The starting design is an antibody Fv set against a DUF4388 domain-containing protein from an unclassified Planctomycetota bacterium. Its heavy chain (HC) lies mainly across the target's strands, while its light chain (LC) meets a charged loop and nearby helices.

Target: MPTLTRTAPALALDTEALYDLLMTAQTADKVTLLFRDGRILTGALLFNHFKGTGRLINVEEESSLDFAIGELRDVKL

Starting design: VH: QVQLVQSGAEVKKPGSSVKVSCKASGGTLNRYTDHWVRQAPGQGLEWMGEIIPILGETDYNQRFKGRVTITADESTSTAYMELSSLRSEDTAVYYCARVMGTLSEPLQIIWGQGTLVTVSS VL: DIVMTQTPLSLSVTPGQPASISCRSSQSLVVLGGNNFLHWYLQKPGQSPQLLIYEVSNRASGVPDRFSGSGSGTDFTLKISRVEAEDVGVYYCMQVDQIHNTFGQGTKLEIK

Numbering is sequential along each chain; antibody residues carry HC or LC, and unprefixed residues are the target's. Every gain, loss or tie here is estimated by computation, as are the structures, and nothing is measured.

HC Leu103 rests in a patch formed by Leu41, Leu56 to Asn58 and Ser63 to Leu65. HC Thr33 hydrogen-bonds to the Gly38 backbone, and HC Arg31 and HC Ile52 lean on Ile40. Salt bridges join HC Glu50 to Arg73, HC Glu57 to Lys76 and LC Glu55 to Arg39. LC Phe37 and LC Val96 cover the loop at Arg36 and Asp37. Each design is compared with the incumbent, the best so far.

The first design combines HC G101I with LC V31M and ranks lower. In the incumbent, HC Gly101 grazes Leu41 and LC Val31 sits against Gly70. Larger side chains may crowd these spots, but the variant has no reliable pose to confirm that.

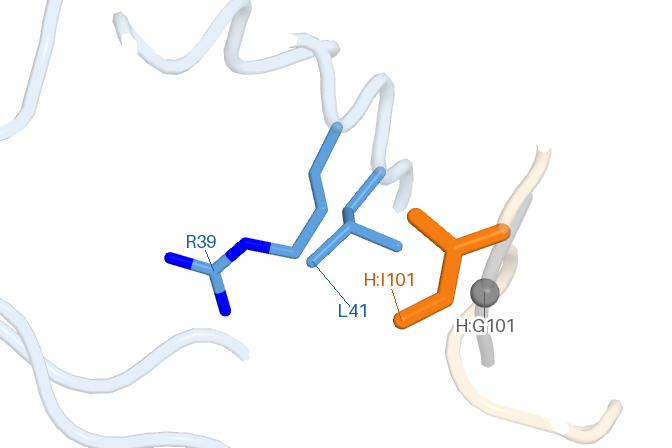
HC G101I near Arg39 and Leu41, with the old residue gray, the new one orange and target residues blue. The close-ups each come from a single predicted structure, whose polar contacts are dashed; some don't hold up in repeat predictions, and the text doesn't count them.

LC G34K leaves predicted affinity about the same. The lysine lies against Ala68, which glycine hardly reaches, and LC Asp97 gains a backbone hydrogen bond to Arg36. However, LC Leu32 loses its backbone bond to Gly70, and some HC packing goes too. These changes may cancel, and the incumbent stays.

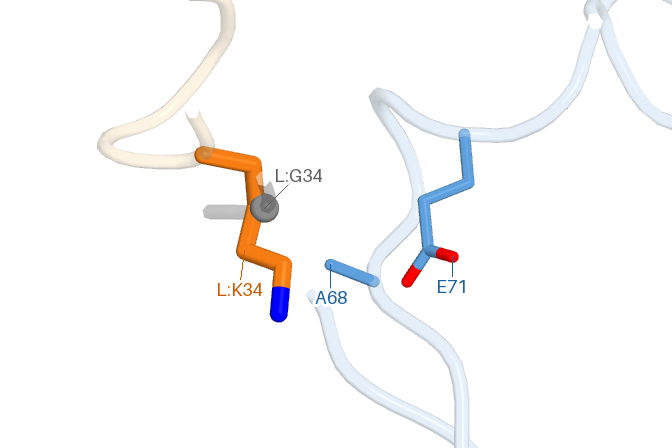
LC G34K with Ala68 and Glu71.

With HC Y32P and HC T33K, the design is less likely to bind, by the model. HC Tyr32 only brushes Ile40, whereas HC Thr33 fits against Gly38 and bonds to it. Proline could distort the loop and lysine could be too long, though the new placement is uncertain.

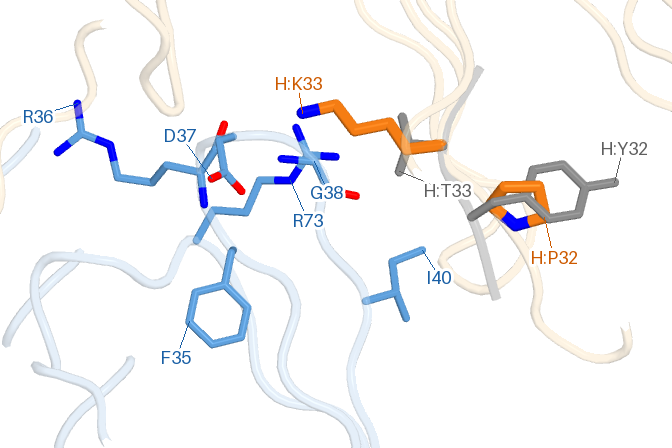
HC Y32P and HC T33K laid onto the incumbent's pose, beside Phe35 to Gly38, Ile40 and Arg73.

Predicted affinity decreases with HC E57D plus HC L103N. No dependable pose emerges, but a shorter acid might struggle to reach Lys76, and asparagine would put a polar amide where leucine meets Leu41, Leu56 and Leu65.

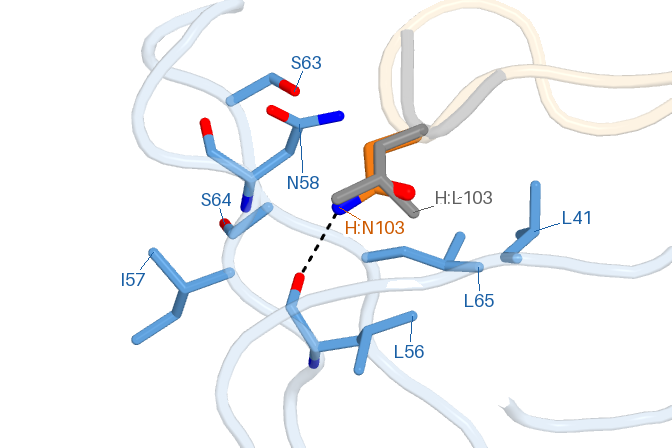
HC L103N among Leu41, Leu56 to Asn58 and Ser63 to Leu65.

Pairing HC T33Q with HC P106K is expected to reduce affinity. This replaces both the threonine bonded to Gly38 and a proline that touches Leu65 and may stiffen its own loop. Either could matter, and the model cannot place the variant with confidence.

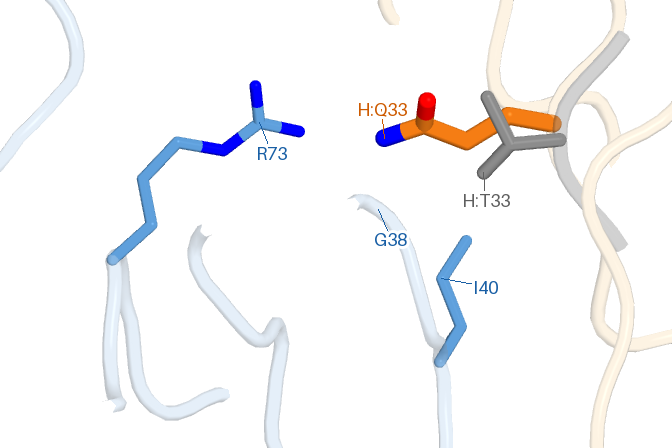
HC T33Q with Gly38, Ile40 and Arg73.

HC T102L with HC L107E ranks lower. HC Thr102 has little contact with Leu41, while HC Leu107 lies along Arg39. Glutamate beside arginine sounds attractive, but arginine also offers a packing surface that leucine may suit better. Without a trustworthy pose, that remains a guess.

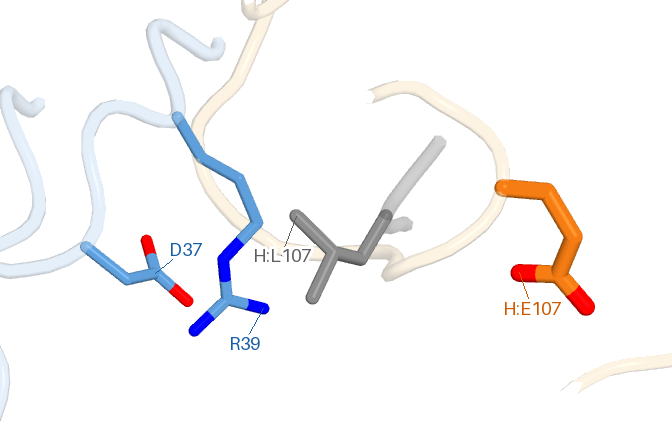
HC L107E laid onto the incumbent's pose, near Asp37 and Arg39.

With HC T102S and LC G34V, predicted affinity increases. HC Ser102 stays as marginal to Leu41 as threonine, but LC Val34 now packs against Gly70 and Glu71. LC Leu32 trades its backbone bond to Gly70 for packing, while HC Pro106 leaves Leu65 and LC Phe37 leaves Asp37. Valine's added contact with the helix is a plausible cause, though it is not tested alone. Both mutations carry forward.

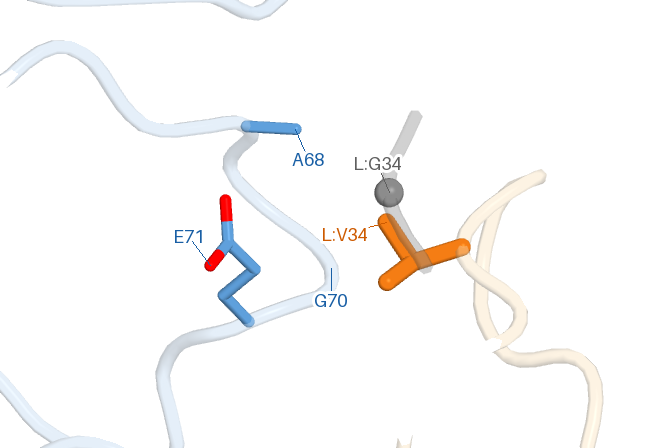
LC G34V with Ala68, Gly70 and Glu71.

HC T33L plus HC L103D ranks below this new incumbent. HC Leu33 still touches Gly38 but lacks the hydroxyl to bond with it. HC Asp103 hydrogen-bonds to Ser63, yet gives up Leu41 and Leu56 and sits near the like-charged Glu61. The new bond probably cannot repay those costs.

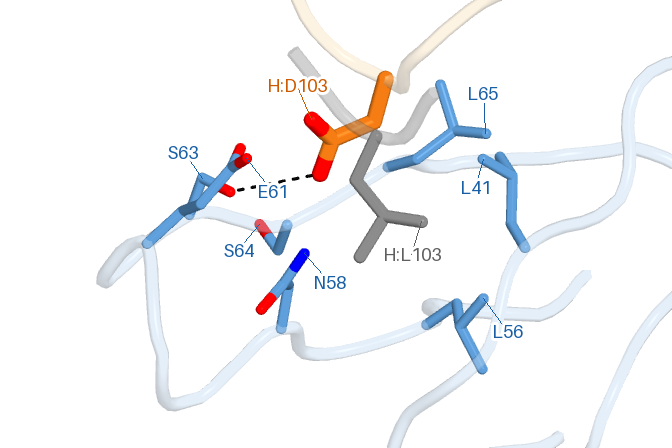
HC L103D with neighbors including Leu41, Leu56, Glu61 and Ser63.

The design carrying HC L103H and HC S104N is far less likely to bind, by the model. Its pose is unresolved. Since HC Ser104 only skims Ser63, the likelier problem is exchanging the well-packed leucine for a more polar ring.

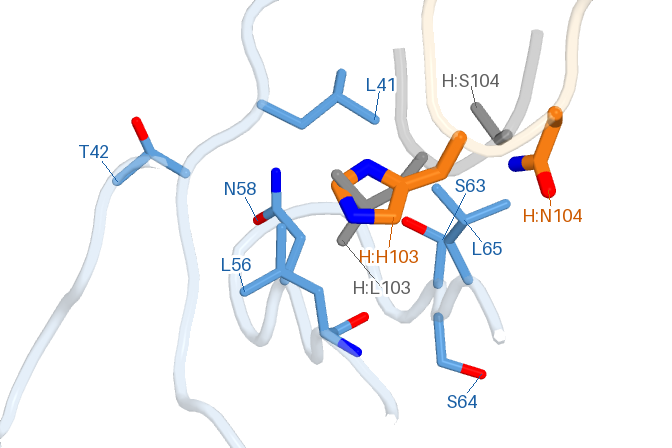
HC L103H and HC S104N near Leu41, Leu56 and Ser63 to Leu65.

LC D97L is expected to enhance affinity greatly. Aspartate and leucine make the same backbone hydrogen bond to Arg36, and the only other difference is LC Leu32 losing Ile69, so the contacts do not explain the gain. Perhaps shedding a charge makes this surface easier to bury. This design becomes the incumbent.

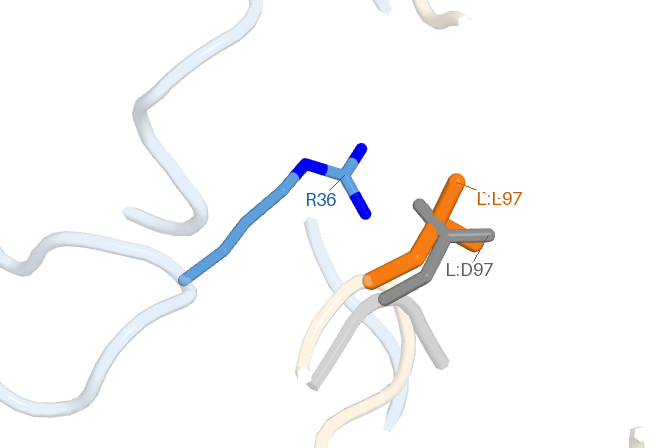
LC D97L beside Arg36.

Predicted affinity decreases sharply with HC I52L and LC V96W. HC Leu52 keeps Ile40 and adds Leu34, while LC Trp96 keeps Asp37 and adds Arg36. Nothing in those contacts accounts for the drop, although altered branching or tryptophan's bulk could introduce strain.

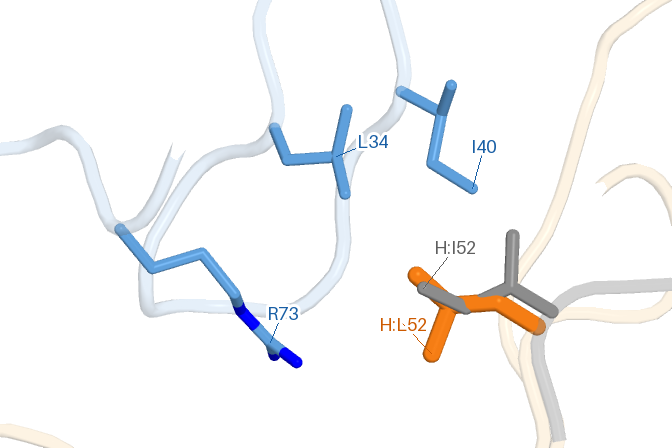
HC I52L with Leu34, Ile40 and Arg73.

HC L103Y together with LC F37V ranks far lower. The tyrosine retains leucine's partners and adds a hydrogen bond to the Thr42 backbone. LC Val37 keeps Arg36 but no longer reaches Glu71. Losing the phenyl ring may be costly, or tyrosine may fit less comfortably than its contacts suggest.

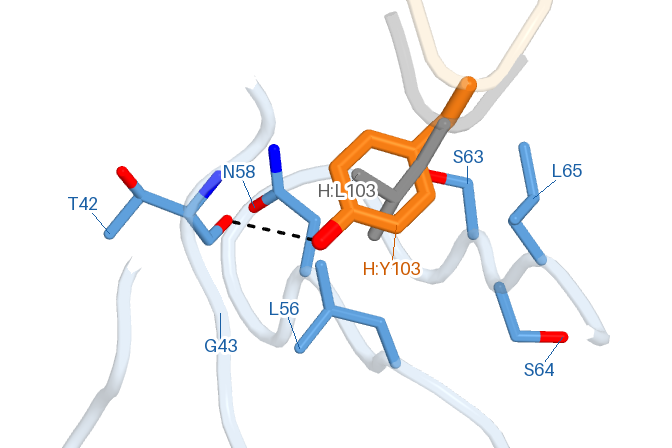
HC L103Y with neighbors including Thr42, Leu56 and Leu65.

HC L55F and LC V96Y make the design more likely to bind, by the model. HC Phe55 holds Leu34 and Lys76 and extends to Thr32. LC Tyr96 spans Arg36 as well as Asp37. Flat rings can lie well along lysine and arginine, but tryptophan reaches the same loop residues in a losing design, so exact fit or the accompanying mutation presumably matters. Both mutations join the incumbent.

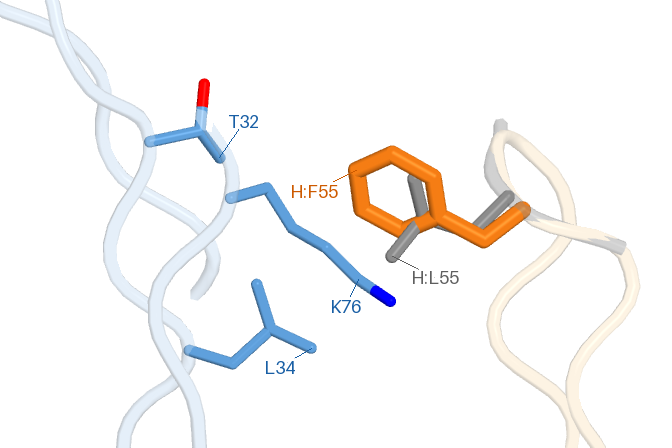
HC L55F with Thr32, Leu34 and Lys76.

Combining HC L103N with LC Y96R is expected to reduce affinity substantially. HC Asn103 bonds to the Leu56 backbone, but its packing shrinks to the stretch from Ser63 to Leu65. LC Arg96 keeps tyrosine's partners while bringing positive charge beside Arg36. Lost hydrophobic contact and repulsion could both contribute.

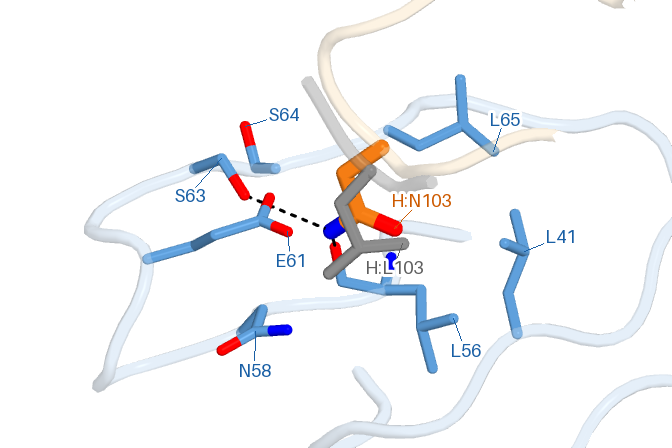
HC L103N with neighbors including Leu41, Leu56, Glu61 and Leu65.

HC Y32W with HC E57T ranks lower. The tryptophan stays at the fringe near Ile40, and HC Thr57 makes no lasting contact. Removing the acid relieves a like-charge approach to Asp74 but sacrifices the Lys76 salt bridge, which may outweigh both that relief and some added packing nearby.

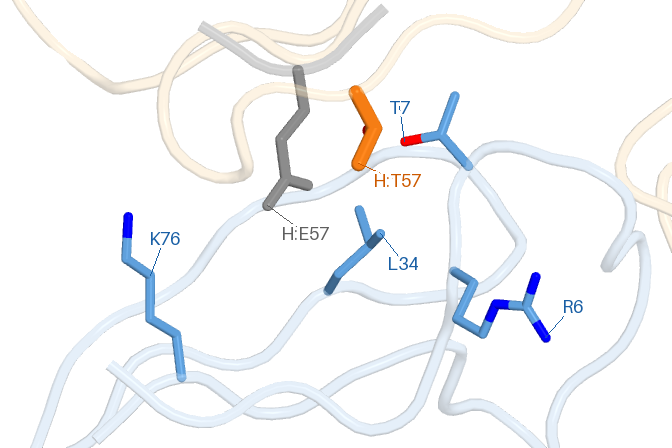
HC E57T with Arg6, Thr7, Leu34 and Lys76.

The best design of the series carries HC L55F, HC T102S, LC G34V, LC V96Y and LC D97L. It ranks far above the start, and its interface is predicted with confidence.

Final design: VH: QVQLVQSGAEVKKPGSSVKVSCKASGGTLNRYTDHWVRQAPGQGLEWMGEIIPIFGETDYNQRFKGRVTITADESTSTAYMELSSLRSEDTAVYYCARVMGSLSEPLQIIWGQGTLVTVSS VL: DIVMTQTPLSLSVTPGQPASISCRSSQSLVVLGVNNFLHWYLQKPGQSPQLLIYEVSNRASGVPDRFSGSGSGTDFTLKISRVEAEDVGVYYCMQYLQIHNTFGQGTKLEIK

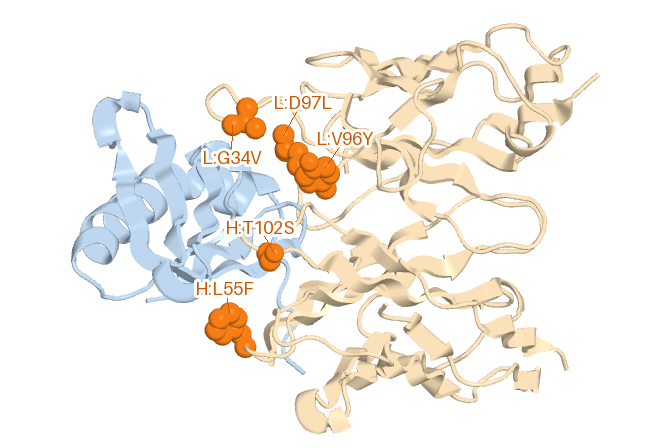
The final complex, with the target pale blue, the antibody pale orange and side chains that differ from the start as orange spheres.

For this target, the predictions favor leucine at HC 103 against Leu41, Leu56 and Leu65, and threonine at HC 33 for the Gly38 backbone. Every design replacing either ranks lower, though always alongside another mutation. The favored interface also keeps glutamates facing Arg39, Arg73 and Lys76, leucine at HC 107 and phenylalanine at LC 37.

Around that core, the model prefers valine at LC 34, phenylalanine at HC 55 and tyrosine at LC 96, each judged as part of a pair. Leucine over aspartate at LC 97 is the one gain shown in isolation. The predictions argue against polar or charged residues in the leucine patch, longer side chains at HC 33, and trusting an extra contact or hydrogen bond to improve a design by itself.